Side-chain edits in a minibinder against an AsnC/Lrp domain protein

The target is the transcription regulator AsnC/Lrp ligand binding domain-containing protein from the Terrabacteria group.

Target sequence: MVRPGHPLAQESPRRFSAYVFVSCYQPKRVREALSQLPGVTKAHVLMGASEVALVIEEKNLASLQMRLSEVQATPGVRKLSVKVAA

Starting binder sequence: SNPGFPPIFVFVFTFDAAKTPKEKIKAKKKFIKAVKKGIKALKKWAKYYASLASQSEAAKKIAQYMQDFIKQMKKDLKVFKKFLKQMIKDYKAQ

The two are predicted to dock like this:
């Protein structure tokens, strides 16, 4: 008989979840581009706005900063508003 | 597990598009400031839960989780600051 009960029963390694709202031109194209970035787990065009909503999950601050920098450099992006949860 | 964990730690900031090296450096500096503010807020919560630790095993575990997370954030921030310092130096040398 195997005894689980070790910390391996459920593993959820999330360390940072960033909720990012991207003001942009051509939101369908921007959504497609941003959805391909590593760490971006969700990307949706917001109805009635030139905005894309993202969820970014990263294991440390450096990776998070790197992804945000890639969002900032994506053609069509104007601004982003970021809320970080841990 | 995180039973009874306080409101999710949130720090909020905005960035413009950043394509030039100067813009990217400015954005990285702003990110550092936001993280520092987040650490300060998290320290206040950690102190609060630590003050309850003798009364509540849940509060003790929350305080320990928050203290460990603060330690990780400080380590990450230190590494990132060194990277940014070198990046600025390289930019000025061109």
């Amino acid at each position: 008989m195997v005894r689980p009960g070790h910390p391996l029963a459920q593993e959820s390694p999330r360390r940072f979840s960033a909720y990012v709202f991207v003001s942009c031109y051509q939101p369908k194209r921007v959504r497609e581009a941003l959805s391909q970035l590593p760490g971006v787990t969700k990307a949706h065009v917001l109805m009635g706005a030139s905005e894309v909503a993202l969820v970014i999950e990263e294991k440390n601050l450096a990776s998070l900063q790197m992804r945000l920098s890639e969002v900032q450099a994506t053609p069509g992006v104007r601004k982003l508003s970021v809320k970080v949860a841990a | 597990s995180n039973p009874g964990f306080p409101p999710i730690f949130v720090f909020v900031f905005t960035f413009d598009a950043a394509k030039t090296p100067k813009e990217k450096i400015k954005a990285k500096k702003k990110f550092i400031k936001a993280v520092k503010k987040g650490i300060k807020a998290l320290k206040k919560w950690a102190k609060y839960y630590a003050s309850l630790a003798s009364q509540s095993e849940a509060a003790k575990k929350i305080a320990q989780y928050m203290q460990d997370f603060i330690k990780q954030m400080k380590k990450d921030l230190k590494v990132f600051k060194k990277f940014l310092k070198q990046m600025i130096k390289d930019y000025k040398a061109q």

All structures and outcomes described here are computed predictions, and none has been checked by experiment.

1. Changing binder valine 10 to phenylalanine is predicted to be neutral. In the binder's strand, valine rests against target Lys83, whereas the larger ring reaches target Phe16, Val84, Ala85 and Ala86, and a backbone hydrogen bond forms with Val84. The wider contact brings no evident advantage. The starting design remains the template, the best design so far, on which each candidate is built and against which it is judged.

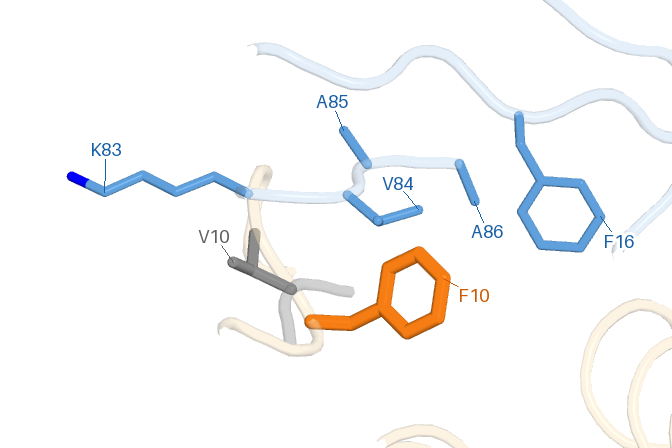
Binder valine 10 to phenylalanine, with the old side chain gray, the new one orange, and target Phe16 and Lys83 to Ala86 blue. These views use one predicted model apiece and draw its polar contacts as dashes; only those that persist from model to model count as bonds in the text.

2. With leucine replacing phenylalanine at binder position 15, predicted affinity rises sharply. This strand residue keeps its backbone hydrogen bond to target Leu80 and its contact with target Gln72, but trades target Val82 for Leu68 and Leu80. A branched aliphatic side chain probably fits between these leucines better than a flat ring. Nearby, binder Thr14 meets target Lys79, while binder Phe13 leaves target Val84. This candidate becomes the template.

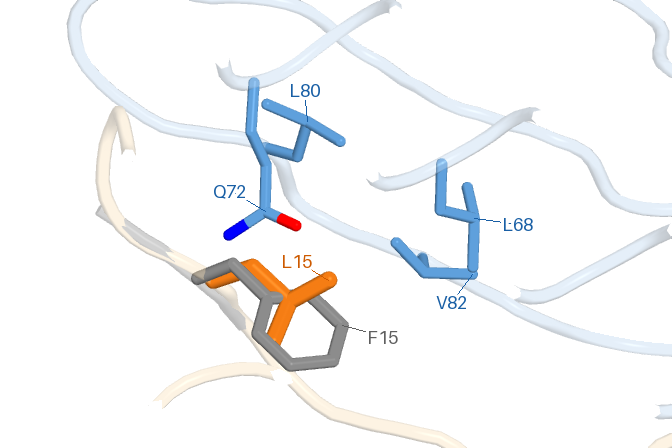
Binder phenylalanine 15 to leucine, beside target Leu68, Gln72, Leu80 and Val82.

3. The edit of phenylalanine 13 to methionine is predicted to impair binding severely. In the template, this binder residue lies against target Leu68 and Val82 and pairs its backbone with Val82. The candidate cannot be placed reliably on the target, so its contacts are unknown. One possibility is that flexible methionine supports the middle of the strand less well. Phe13 stays in the template.

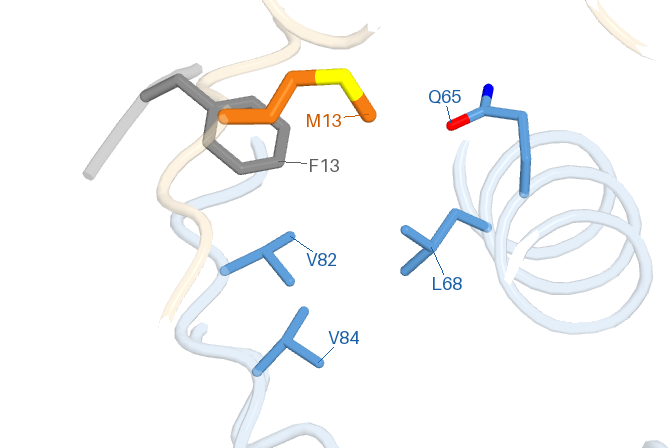
Binder phenylalanine 13 to methionine, beside target Gln65, Leu68, Val82 and Val84.

4. This candidate combines valine 10 to tyrosine, alanine 27 to leucine and tyrosine 65 to glutamine, and its predicted binding is much weaker. Beforehand, binder Val10 pairs with the backbone of target Val84 and touches Ala86, binder Ala27 grazes target Gln72, and binder Tyr65 lies against target Arg14 and hydrogen-bonds to it. No trustworthy bound arrangement emerges afterward, and the loss cannot be assigned to any single edit. None is kept.

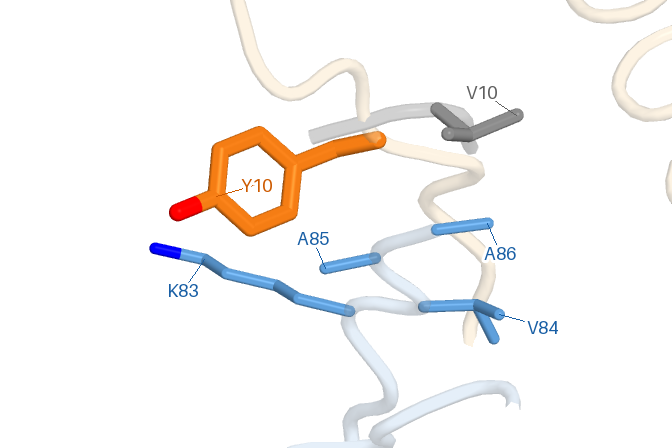
Binder valine 10 to tyrosine, alongside target Lys83 to Ala86.

5. Changing phenylalanine 80 to leucine is predicted to be strongly beneficial. From the binder's second helix, the ring contacts only target Gln65, while leucine also reaches Leu61 and Ala62 on the same target helix. Binder Lys28 gains a hydrogen bond to target Gln65 and binder Met73 meets target Phe16 and Leu61, although binder Phe13 loses target Leu68. The smaller side chain may let the helices settle together more closely. The edit is carried forward.

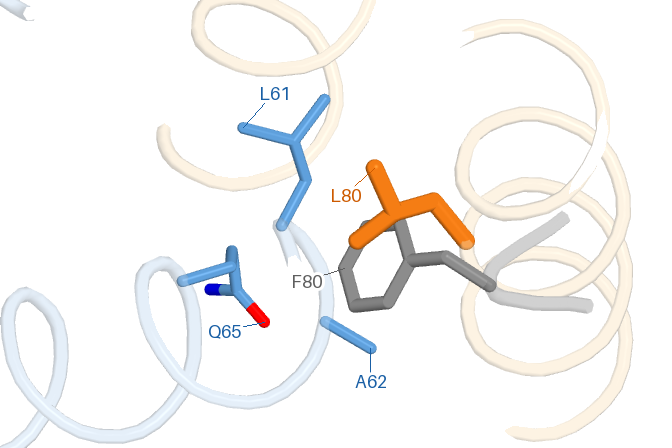
Binder phenylalanine 80 to leucine, facing target Leu61, Ala62 and Gln65.

6. Methionine 73 to aspartate leaves predicted binding essentially unchanged. This second-helix residue gives up nonpolar contact with target Phe16 and Leu61 for a salt bridge to target Arg14. Among the surrounding shifts, target Phe16 loses binder Phe69 and gains binder Phe11. The gains and losses plausibly cancel, and the template keeps methionine.

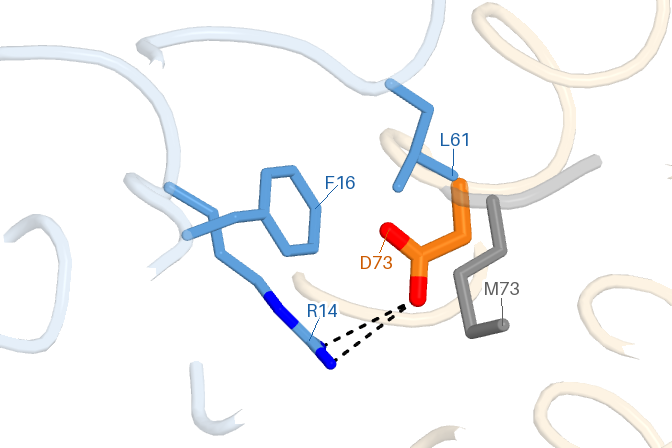
Binder methionine 73 to aspartate, near target Arg14, Phe16 and Leu61.

7. Valine 10 to phenylalanine, now made on the template carrying Leu15 and Leu80, is predicted to be neutral. Both residues form the backbone hydrogen bond to target Val84 and touch target Ala86, though the ring loses Ala85. Backbone pairing seems to matter more here than side-chain bulk. Valine stays.

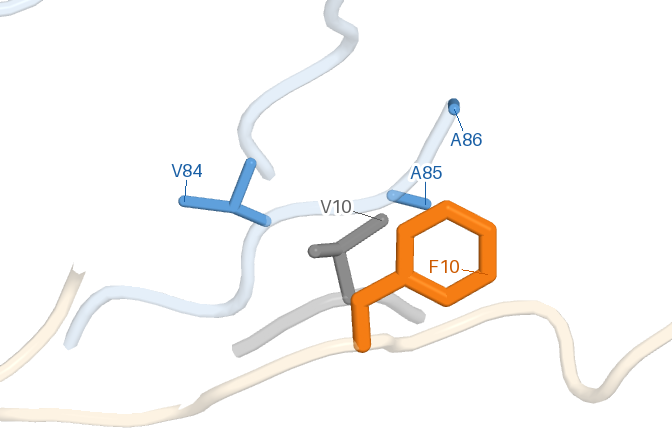
Binder valine 10 to phenylalanine, alongside target Val84, Ala85 and Ala86.

8. On changing phenylalanine 31 to threonine, predicted affinity falls steeply. The ring projects from the binder's first helix across target Leu61, Leu64, Gln65 and Leu68, whereas threonine only brushes Gln65. A short, polar side chain presumably leaves this leucine-rich helix face poorly covered. The template retains Phe31.

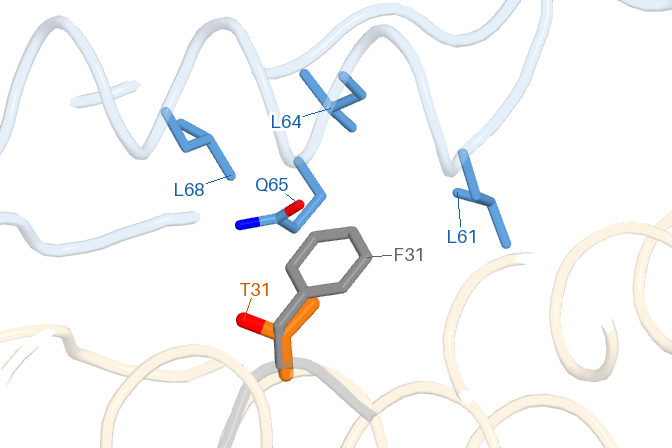
Binder phenylalanine 31 to threonine, facing target Leu61, Leu64, Gln65 and Leu68.

9. Phenylalanine 9 to tryptophan has little effect on predicted binding. Either ring at this strand position lies against target Tyr19, Lys83 and Ala85, so the larger indole apparently finds nothing further to engage. The edit is not kept.

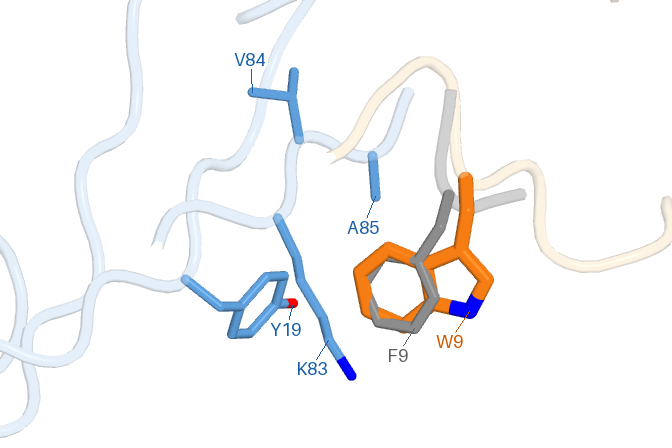
Binder phenylalanine 9 to tryptophan, near target Tyr19 and Lys83 to Ala85.

10. The edit of phenylalanine 13 to valine is predicted to improve binding. Valine preserves both the backbone pairing and the side-chain contact with target Val82. Binder Thr14 and Leu15 lose packing against target Ser81 and Leu80 respectively, so the contacts do not explain the gain. Valine's β-branching favors an extended backbone, which may be why it succeeds where flexible methionine does not. This candidate is the new template.

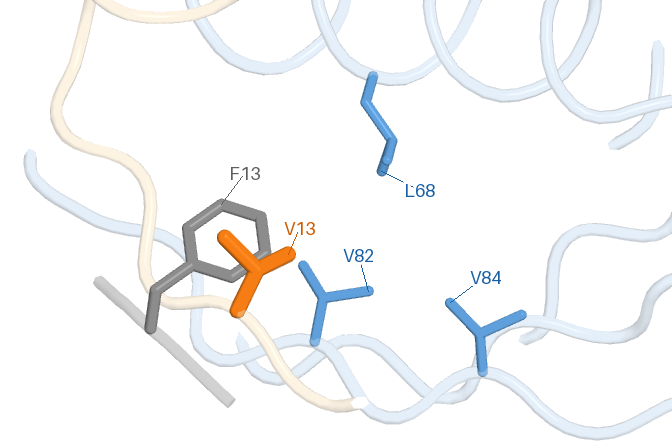
Binder phenylalanine 13 to valine, beside target Leu68, Val82 and Val84.

11. Alanine 41 to aspartate is predicted to be neutral. Neither residue at this first-helix site makes lasting contact with the target, which probably explains why a charge is tolerated. Contacts shift elsewhere, with binder Ser1 gaining a backbone hydrogen bond to target Arg14 and binder Phe9 leaving target Tyr19 and Ala85, but the template stands.

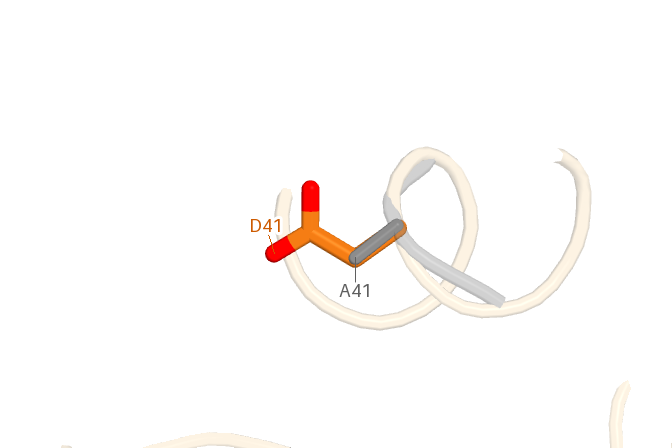
Binder alanine 41 to aspartate, with no target residue near enough to show.

12. This candidate combines valine 12 to glutamate, phenylalanine 69 to isoleucine and phenylalanine 83 to glutamine, and its predicted binding is stronger. Binder Glu12 still lies against target Lys83 and adds a salt bridge to it. In the second helix, binder Ile69 keeps target Ala86 but loses Phe16, and binder Gln83 only skims target Ala62 and Gln65. Binder Val10 gains target Ala85 and Ala86 as binder Phe9 withdraws from the target. The charge pair is an attractive explanation, but no candidate isolates it. All three edits enter the template.

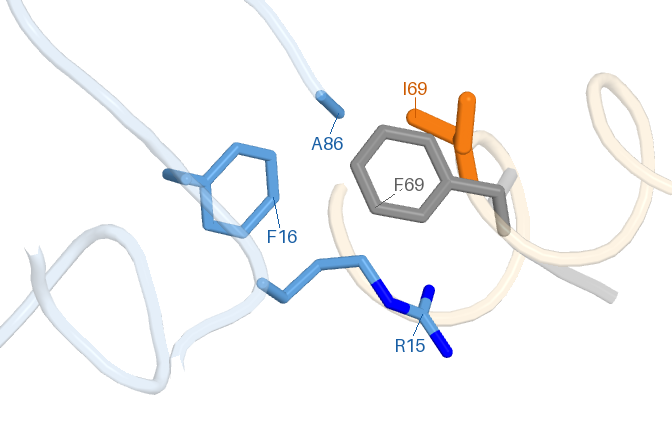
Binder phenylalanine 69 to isoleucine, near target Arg15, Phe16 and Ala86.

13. After the edit of valine 10 to methionine, predicted binding is about the same. The longer chain retains valine's contacts with target Val84, Ala85 and Ala86 and extends to target Phe16 and Leu61. As with phenylalanine here, touching more residues does not by itself raise predicted affinity. Valine is retained.

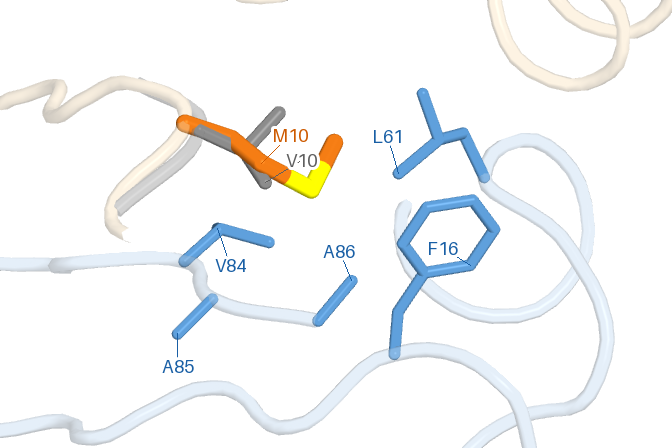
Binder valine 10 to methionine, among target Phe16, Leu61 and Val84 to Ala86.

14. Alanine 18 to valine is predicted to be neutral. This loop residue keeps its backbone hydrogen bond and contact with target Gln72 and adds target Ala73, which binder Lys19 relinquishes. The contact appears merely to change hands, and the template keeps alanine.

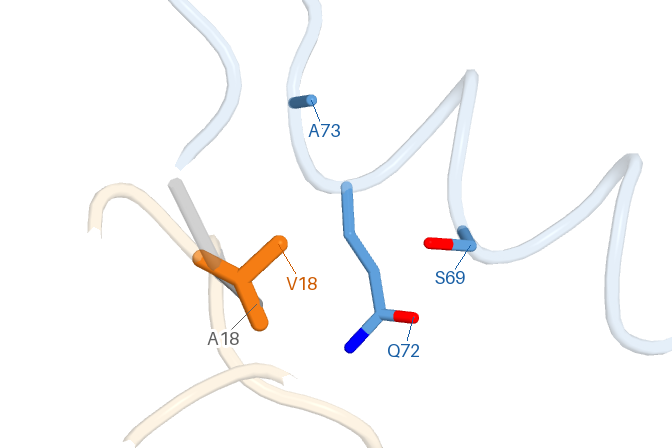
Binder alanine 18 to valine, beside target Ser69, Gln72 and Ala73.

15. Changing serine 1 to alanine leaves predicted affinity level. The binder's first residue has no persistent contact with the target in either form, so its hydroxyl probably contributes little. Serine stays.

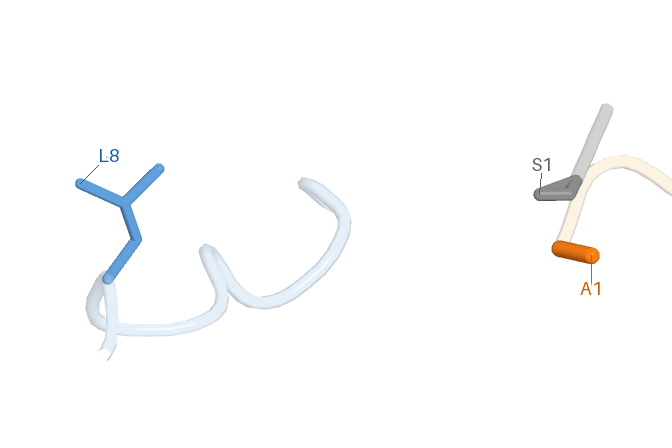
Binder serine 1 to alanine, shown with target Leu8.

16. This candidate combines aspartate 16 to alanine, aspartate 76 to alanine and valine 79 to methionine, and its predicted binding is essentially unchanged. Binder residue 16 bonds to target Gln72 through its own backbone, so alanine preserves that link. Binder Ala76 still touches target Leu61, but loses aspartate's hydrogen bond to the Leu61 backbone and its contact with target Asn60. Binder Met79, like valine, rests on target Ala62. The lost bond seems dispensable, although compensation among the edits is possible. None is adopted.

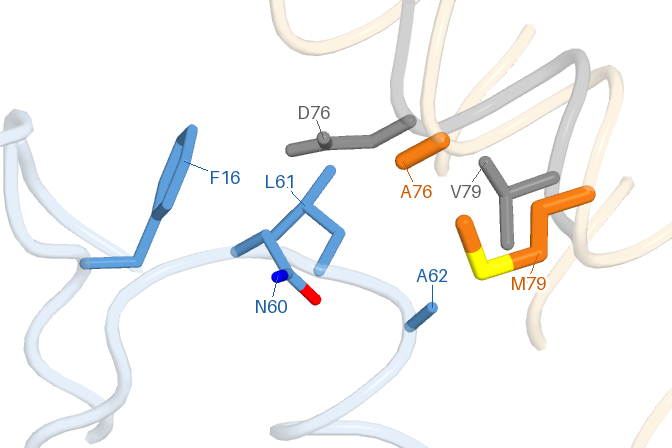
Binder aspartate 76 to alanine and valine 79 to methionine, near target Phe16, Asn60, Leu61 and Ala62.

17. Lysine 28 to glutamine is predicted to be neutral. From the binder's first helix, both side chains lie against target Gln65 and hydrogen-bond to it, suggesting that this uncharged partner has no need of a positive charge. Lysine remains.

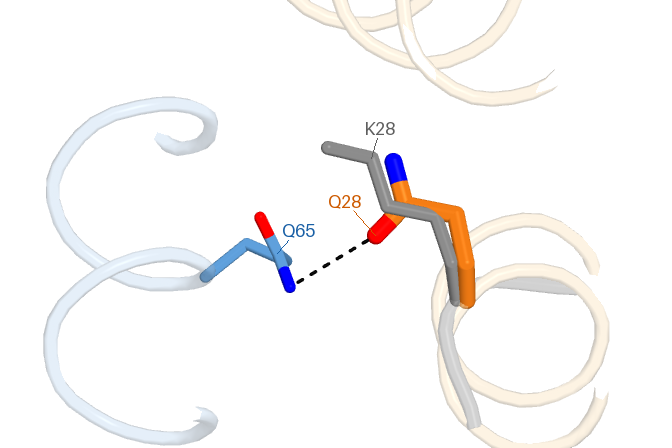
Binder lysine 28 to glutamine, facing target Gln65.

18. With the edit of alanine 17 to threonine, predicted binding hardly changes. Both residues touch target Arg78 and pair with its backbone from the loop after the binder's strand, an interaction that evidently gains nothing from the added side-chain atoms. The template is unaltered.

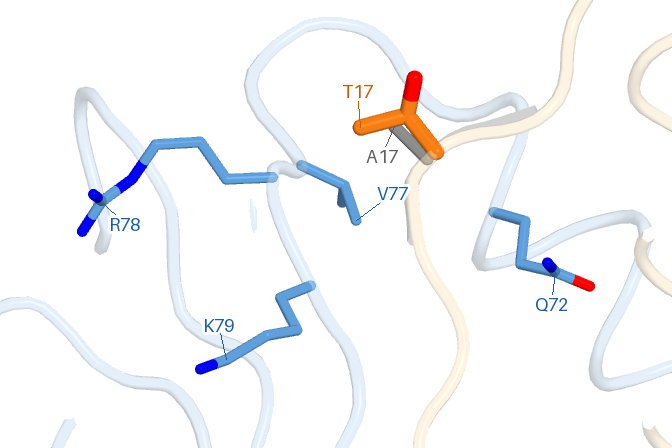
Binder alanine 17 to threonine, near target Gln72, Val77, Arg78 and Lys79.

The best design overall is candidate 12, which differs from the start by Glu12, Val13, Leu15, Ile69, Leu80 and Gln83. Its predicted binding is much stronger than that of the starting design, and its interface is modelled with confidence.

Final binder sequence: SNPGFPPIFVFEVTLDAAKTPKEKIKAKKKFIKAVKKGIKALKKWAKYYASLASQSEAAKKIAQYMQDIIKQMKKDLKVLKKQLKQMIKDYKAQ

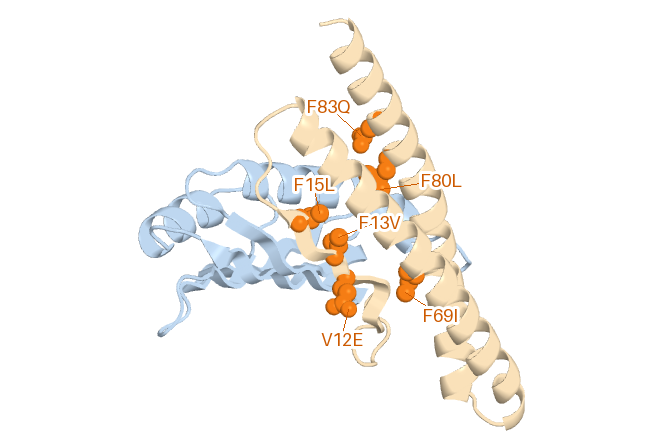
The whole final complex, with the target pale blue, the binder pale orange and the side chains that differ from the start as orange spheres.

The predictions favor a binder that pairs a strand and its adjoining loop with the target backbone from Arg78 to Ala86, while covering the target helix face from Leu61 to Gln72. Along the binder strand, they prefer compact, branched side chains: valine at 13 against target Val82, and leucine at 15 against target Leu68 and Gln72. Valine suffices at binder position 10. Glutamate at 12 complements target Lys83, though its predicted benefit is seen only together with other edits.

On the binder's helices, the predictions favor the large nonpolar ring of Phe31 over target Leu64 and Leu68, and leucine rather than phenylalanine at 80 against target Ala62 and Gln65. Either lysine or glutamine at binder position 28 can hydrogen-bond to target Gln65. The changes to avoid are threonine at 31, methionine at 13, and the combination of Tyr10, Leu27 and Gln65 in the binder. Extra bulk at binder positions 9, 10, 17 and 18 brings no predicted gain, even where it adds contacts.